Client: How does a binder grip a mostly helical surface where exposed leucines sit among acids and arginines? My target is a putative pterin-4-alpha-carbinolamine dehydratase from Actinomycetes.

Target sequence: MSEKLTDQQVLDAGLTGWATHDDALHVRFDTGDFAKALALVDAIGAVAEELNHHPDLELGWGRVEVHLTSHDVGGITGRDLTLARRIDELATEAGVRASP

Starting nanobody: QVQLQESGGGLVQAGGSLRLSCTTSGRTSGIEVESWFRQAPGEEREFVGAISRSSGSTYYADSVKGRFTISRDNAKNTFYLQMNSLKTEDTAVYYCAAGYAEGARRAEDYFYWGQGTQVTVSS

This is the structural model for those sequences.
Amino acid sequence: MSEKLTDQQVLDAGLTGWATHDDALHVRFDTGDFAKALALVDAIGAVAEELNHHPDLELGWGRVEVHLTSHDVGGITGRDLTLARRIDELATEAGVRASP
Amino acid sequence: QVQLQESGGGLVQAGGSLRLSCTTSGRTSGIEVESWFRQAPGEEREFVGAISRSSGSTYYADSVKGRFTISRDNAKNTFYLQMNSLKTEDTAVYYCAAGYAEGARRAEDYFYWGQGTQVTVSS
């Protein structure tokens, strides 16, 4: 079972581009058009099913926003960190950058 | 921060044995899995094996199964790779790593890495 991580442990994971607030990880990707945004969402969904851990996603024209938390412990766990790293990998493969 | 340091690398003849050690320190609570990877020149890092911190269960790459064993000494915050029946193709830089996902086999699933120790197997 994953434990809730402290703020410092989340910082130590080095998730550049992700913001931590409200007991969750947040990122926004600017994709440049809707087709790329939708493709990124599909790829994230496939990874979420593989890991059996699911994010909240917001899809719009040229953007994807991701919200990760573990509801069973009310905070960020290693499952969130692992999914965040997989999402960064997908974004890199798609040529998409996290937005400030 | 989590720090890992390998030791025990060296030169060994084919058929021989070698034991690597990885000492962990820092904020290690929440770490679920500790692993060994290896990398030969010009190749990607290859998963070797891992141990779960909570259950002690181990799993290995097919190429080393039956020859390599991973164990952990909780009192020393150290885990080990016992390498038996070494072959020249086992020559590589060996890295220890730590992460949060039990069952992880991909290098990208691991968050913390040692600097590596060279193992050279001569014929």
């Amino acid at each position: 079972m994953s434990e809730k991580l402290t703020d410092q442990q989340v910082l130590d994971a080095g998730l550049t581009g992700w913001a931590t607030h409200d007991d969750a990880l947040h990122v926004r990707f600017d994709t440049g058009d809707f087709a790329k945004a939708l493709a990124l969402v599909d790829a994230i969904g496939a990874v979420a099913e593989e890991l059996n851990h699911h994010p909240d996603l917001e899809l719009g024209w040229g953007r994807v926003e991701v919200h990760l938390t573990s509801h069973d412990v009310g905070g960020i766990t290693g499952r969130d960190l692992t999914l965040a790293r997989r999402i960064d990998e997908l974004a890199t493969e798609a040529g998409v950058r996290a937005s400030p | 921060q989590v720090q890992l340091q390998e030791s025990g690398g060296g030169l060994v003849q084919a058929g021989g044995s070698l034991r690597l050690s990885c000492t962990t320190s820092g904020r290690t609570s929440g770490i679920e899995v500790e692993s060994w990877f290896r990398q030969a020149p010009g190749e990607e890092r290859e998963f070797v094996g891992a141990i779960s911190r909570s259950s002690g269960s181990t799993y290995y790459a097919d190429s080393v199964k039956g020859r390599f064993t991973i164990s952990r000494d909780n009192a020393k915050n150290t885990f080990y790779l016992q390498m038996n029946s070494l072959k020249t193709e086992d020559t590589a830089v060996y890295y220890c790593a730590a992460g949060y996902a039990e069952g992880a086999r991909r290098a990208e699933d691991y968050f913390y890495w040692g600097q590596g120790t060279q193992v050279t197997v001569s014929s």

Consultant: It has to cover nonpolar atoms while leaving charged groups with water or a partner. All the structures and outcomes here are computed predictions, not measurements. Numbering runs sequentially along each chain, without an antibody scheme. The starting nanobody, our current lead, meets target Q8, Q9 and D12 through its CDR1 loop, while CDR3 reaches across to target L81, R85 and E89.

Client: Is binding gained or reduced with the nanobody mutation Y110D?

Consultant: Reduced, by prediction. Y110 in CDR3 hydrogen-bonds to target R85 through its backbone, and the mutant cannot be placed reliably on the target. Aspartate has the same backbone atoms, so that contact alone doesn't explain the loss.

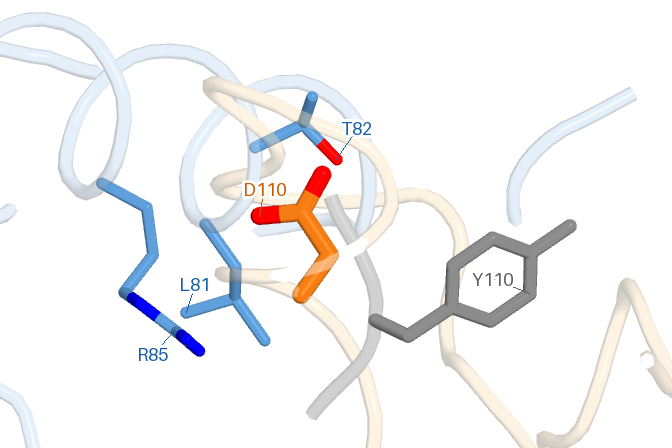
Y110D overlaid on the earlier pose near target L81, T82 and R85, with the old side chain gray, the new one orange and target residues blue. These views use one predicted model apiece and draw its polar contacts as dashes; the text counts only contacts that most of the models share.

Client: Would Y100T be a step backward?

Consultant: Yes, predicted binding worsens. The Y100 ring in CDR3 lies against target L5, G78 and L81, whereas the mutant has no dependable binding arrangement. Threonine is probably too short to cover that nonpolar patch.

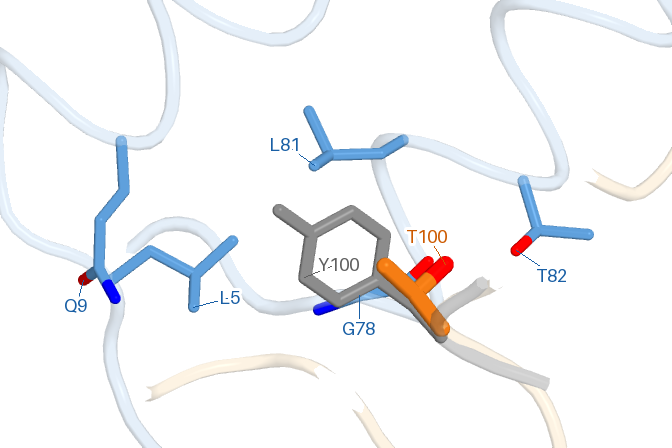
Y100T overlaid on the earlier pose near target L5, G78 and L81.

Client: If I introduce F111W, what happens to binding?

Consultant: It is predicted to decrease. F111 in CDR3 nestles among target A13, L81 and R85. With tryptophan the docking becomes uncertain, which suggests that the larger ring fits this space poorly.

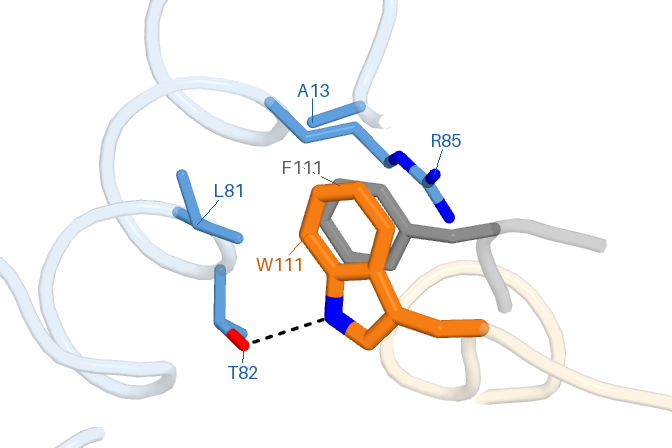
F111W beside target A13, L81, T82 and R85.

Client: Could Y112W weaken the interaction?

Consultant: Unlikely; it is expected to strengthen it, and this mutant becomes the current lead. Tyrosine at this CDR3 position rests on target D12, while tryptophan covers target A13 too. The broader ring plausibly buries more surface, although binder Y100 loses its contact with target L5.

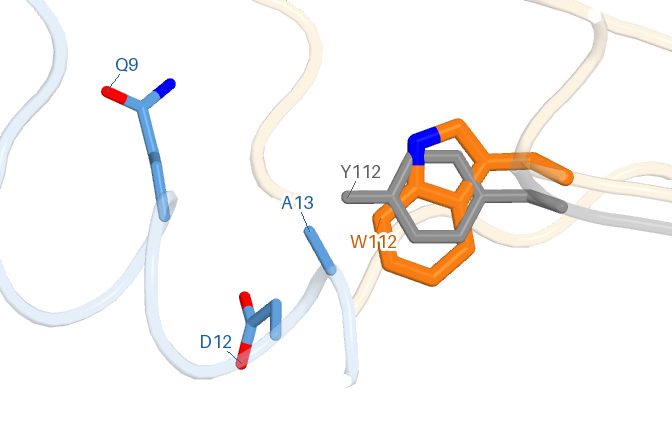
Y112W beside target Q9, D12 and A13.

Client: Does adding E108I improve binding?

Consultant: Yes, by a large predicted margin, so it joins Y112W in the current lead. E108 in CDR3 puts a negative charge close to target E89, another acid. Isoleucine lies against target R85 and E89, and its backbone hydrogen-bonds to that arginine. Relief from repulsion and better packing probably both help, outweighing a lost contact between binder R27 and target Q9.

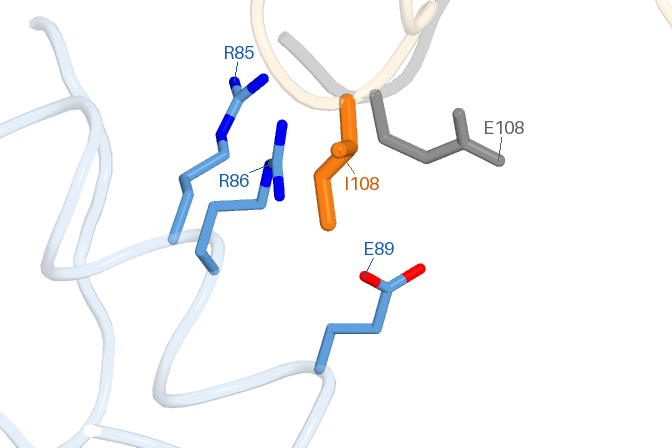
E108I beside target R85, R86 and E89.

Client: Is binding gained or reduced with G30A?

Consultant: Neither; the prediction is about the same, and glycine stays. G30 in CDR1 makes a backbone hydrogen bond to target E3. Alanine only grazes target L5 and Q9, and binder S29 loses its backbone bond to target Q9. This part of the interface seems to tolerate some rearrangement.

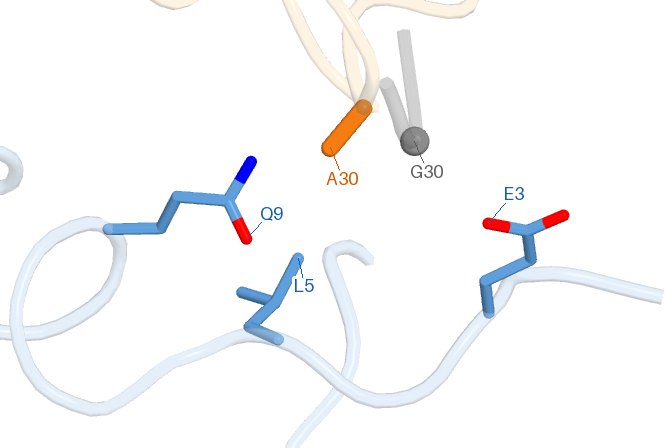
G30A beside target E3, L5 and Q9.

Client: Would Y100S set this binder back?

Consultant: Yes, modelled binding worsens sharply. In the current lead, Y100 covers target G78 and L81, and with serine no convincing complex emerges. Glycine leaves a helix surface open for a flat ring to rest on, a role that small, polar serine presumably cannot fill.

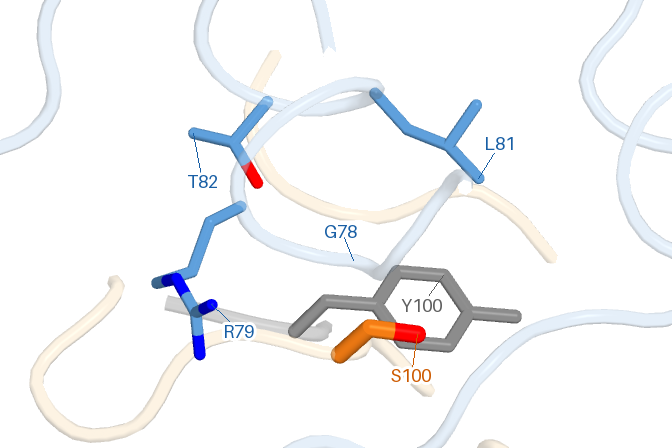
Y100S beside target G78, R79, L81 and T82.

Client: Suppose I introduce S29T. What happens?

Consultant: Predicted binding stays put, and so does the current lead. S29 in CDR1 hydrogen-bonds to target Q9 through both backbone and side chain. Threonine keeps only the backbone bond, so the hydroxyl's bond seems to add little, perhaps because water is an equally good partner.

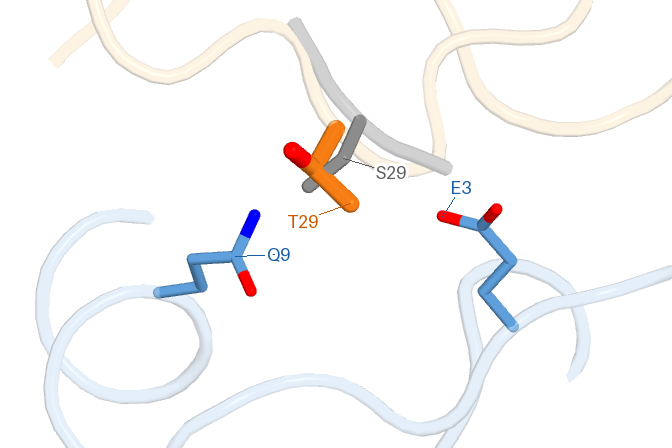
S29T beside target E3 and Q9.

Client: Could F111M weaken the interaction?

Consultant: Yes, it is expected to weaken it greatly. F111 now touches target A13, L81, T82 and R85, of which methionine keeps only L81 and R85. Backbone hydrogen bonds also vanish from binder I108 and Y110 to target R85, and from framework Q1 to target D12. A new bond from binder S29 to target E3 doesn't compensate. The rigid ring may seat the surrounding loop.

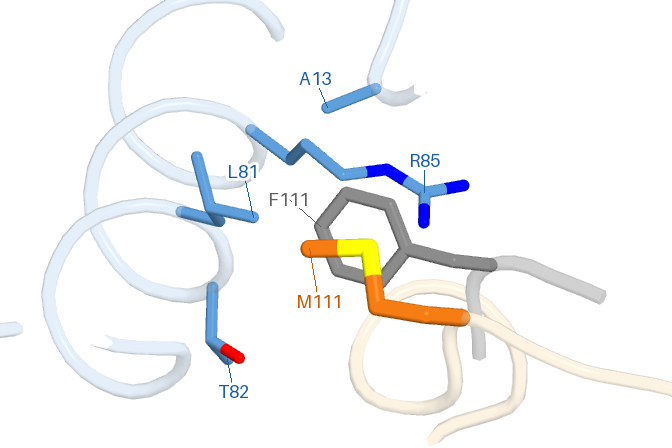
F111M beside target A13, L81, T82 and R85.

Client: Does I108Q improve binding?

Consultant: No, it makes predicted binding much worse. Glutamine merely brushes target R85 and E89, giving up isoleucine's packing and backbone bond, although binder R27 gains contact with target Q9 and binder R106 with target R86. Since glutamine is also neutral, removing the original charge is apparently not enough; nonpolar shape seems to matter too.

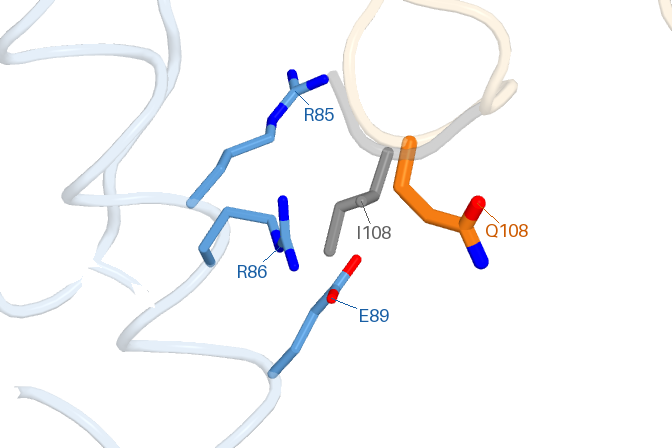
I108Q beside target R85, R86 and E89.

Client: On the current lead, is binding gained or reduced with Y100T?

Consultant: Greatly reduced, by prediction. The ring over target G78 and L81 is gone, and the nanobody's placement is again uncertain. Binder W112 and I108 evidently cannot make up for it.

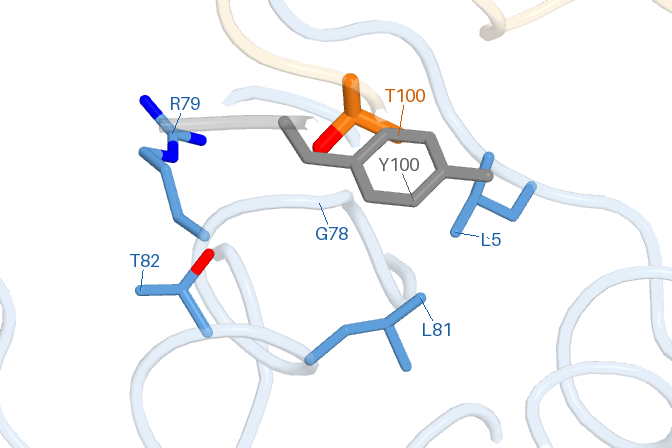
Y100T beside target L5, G78, L81 and T82.

Client: Would E32Q be a step backward?

Consultant: No, the prediction is more like standing still, so it isn't carried forward. E32 in CDR1 only skims target M1 and S2, and glutamine skims just M1. With so little contact, the charge probably counts for little.

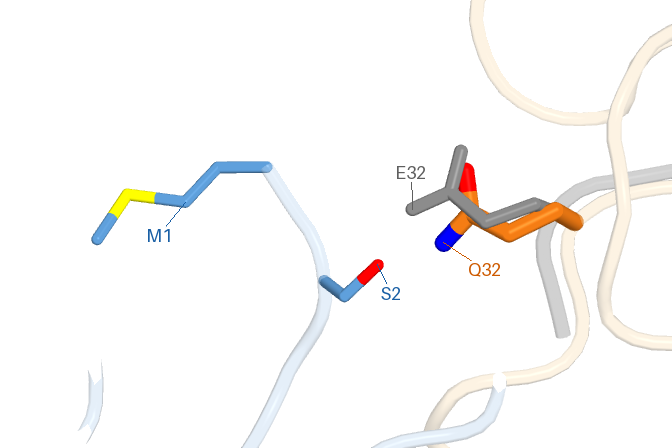
E32Q beside target M1 and S2.

Client: What happens to binding if I make D109Q?

Consultant: It is predicted to fall steeply. D109 in CDR3 forms a salt bridge with target R86, and the mutant has no trustworthy docked structure. Glutamine is longer and uncharged, so losing that pairing is the likely cause. Notice that an acid suits binder position 109, facing arginine, but not 108, facing glutamate.

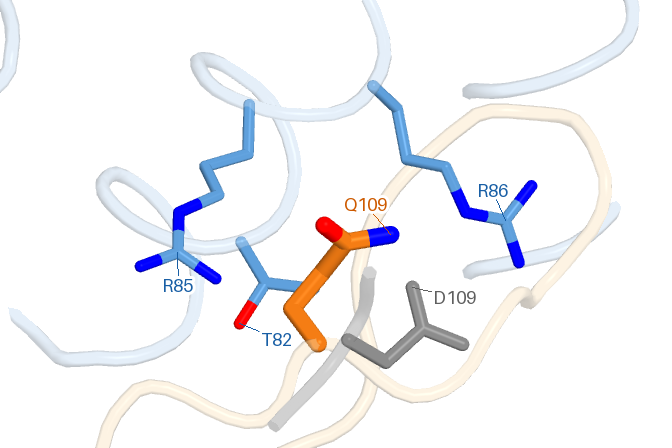
D109Q overlaid on the earlier pose near target T82, R85 and R86.

Client: Could A101L weaken the interaction?

Consultant: Unlikely; modelled binding strengthens, and the current lead takes it alongside Y112W/E108I. A101 in CDR3 touches target T82. Leucine keeps that contact and extends to target L51, probably shielding nonpolar surface that alanine cannot reach.

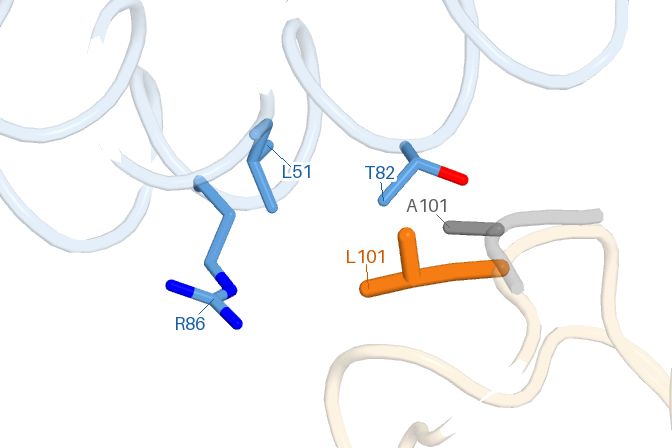
A101L beside target L51, T82 and R86.

Client: Does I108T improve binding?

Consultant: No, computed binding is worse. I108 now lies against target R85, R86 and E89. Threonine keeps the backbone bond to target R85 and adds a hydrogen bond to target E89, but packs against E89 alone, while binder R106 picks up contact with target R86. Both side chains are beta-branched, so the new polar bond seems a poor trade for isoleucine's hydrocarbon surface.

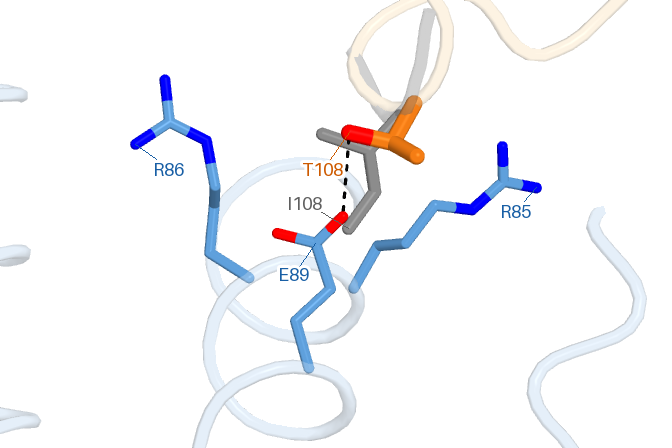
I108T beside target R85, R86 and E89.

Client: Is binding gained or reduced with R106Y?

Consultant: Reduced, by a large predicted margin. R106 in CDR3 sits near the positive target R86 but forms a salt bridge with target E89. Tyrosine finds no lasting contact, and the nanobody shifts: L101 leaves target L51, and I108 loses its backbone bond to target R85 and its packing against target E89. The bridge appears to hold the loop in position despite the nearby like charge.

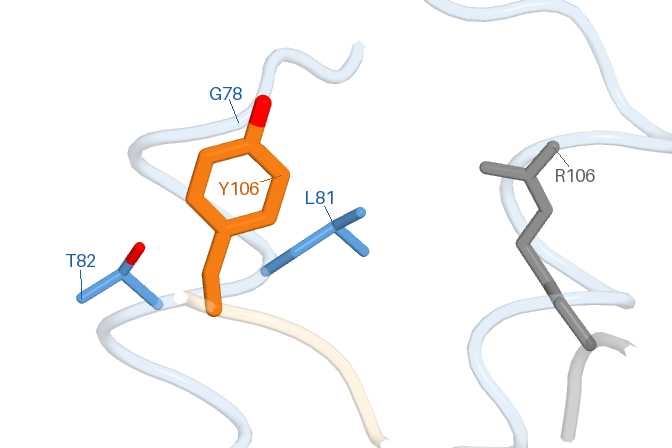
R106Y near target G78, L81 and T82, with the old binder overlaid on the new pose.

Client: Would F111E be a step backward?

Consultant: Yes, a large one in the predictions. The F111 ring fits among target A13, L81, T82 and R85, and with glutamate the nanobody cannot be positioned with any certainty. The mutation likely removes that packing and pushes a charge into a mostly nonpolar space, a cost that the nearby arginine apparently cannot offset.

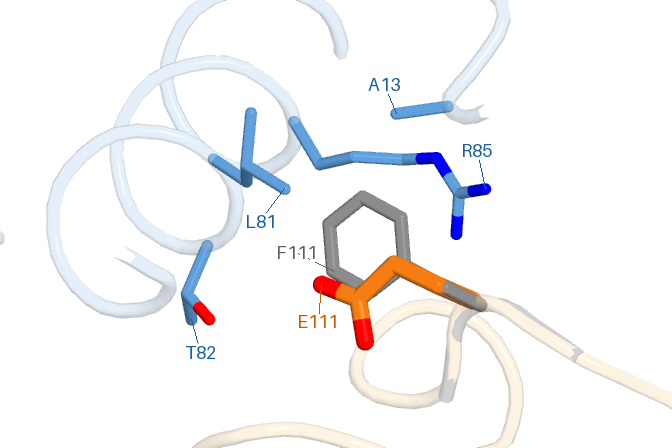
F111E overlaid on the earlier pose near target A13, L81, T82 and R85.

Client: I'm planning to introduce Y100F. What happens to binding?

Consultant: Predicted binding decreases, so tyrosine stays. Phenylalanine still covers target G78 and L81 and even reaches target L5, while binder W112 loses contact with target D12. The tyrosine hydroxyl shows no hydrogen bond to the target, so the contacts don't fully explain its advantage.

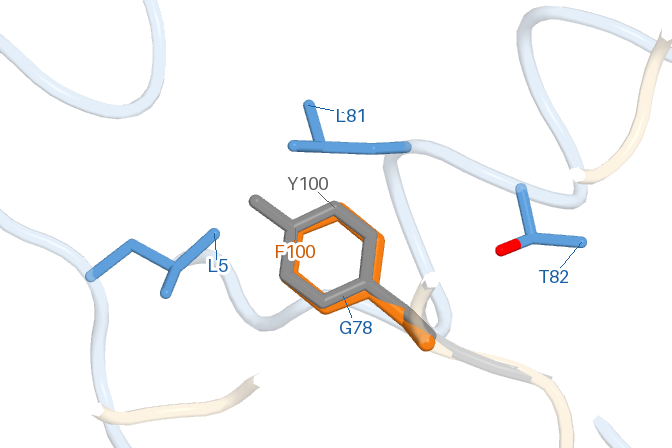
Y100F beside target L5, G78, L81 and T82.

Client: Which mutant ranks highest overall?

Consultant: A101L/E108I/Y112W, which is predicted to bind far better than the starting nanobody and has a confidently modelled interface.

Final nanobody: QVQLQESGGGLVQAGGSLRLSCTTSGRTSGIEVESWFRQAPGEEREFVGAISRSSGSTYYADSVKGRFTISRDNAKNTFYLQMNSLKTEDTAVYYCAAGYLEGARRAIDYFWWGQGTQVTVSS

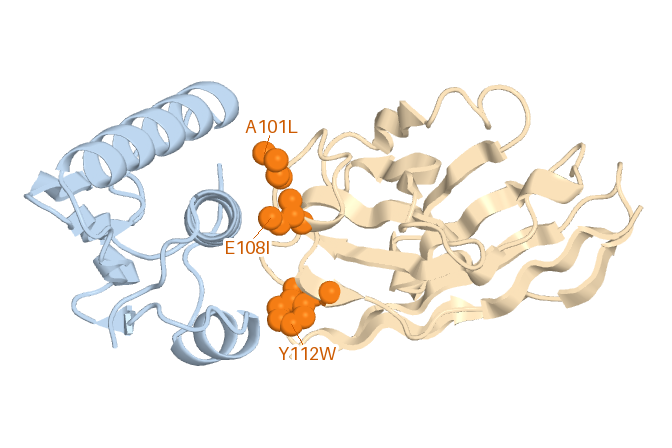
The whole final complex, with the target pale blue, the binder pale orange and the A101L/E108I/Y112W side chains as orange spheres.

Client: So what does this target want from a binder?

Consultant: The predictions favor an interface carried by CDR3, with closely fitted nonpolar side chains. Among the binder's aromatics, that means tyrosine at 100 over target G78 and L81, phenylalanine at 111 among target A13, L81, T82 and R85, and tryptophan at 112 across target D12 and A13. Leucine at binder position 101 reaches target L51, and isoleucine at 108 lies along target R85, R86 and E89. They also favor two charge pairs, binder R106 with target E89 and binder D109 with target R86, along with backbone hydrogen bonds from binder I108 and Y110 to target R85.

Conservative changes at CDR1 positions 29, 30 and 32 make little predicted difference. In CDR3, the predictions argue against small polar residues or loss of the hydroxyl at 100, an acid or polar side chain at 108, aspartate at 110, a bulkier, more flexible or charged residue at 111, and giving up either salt bridge.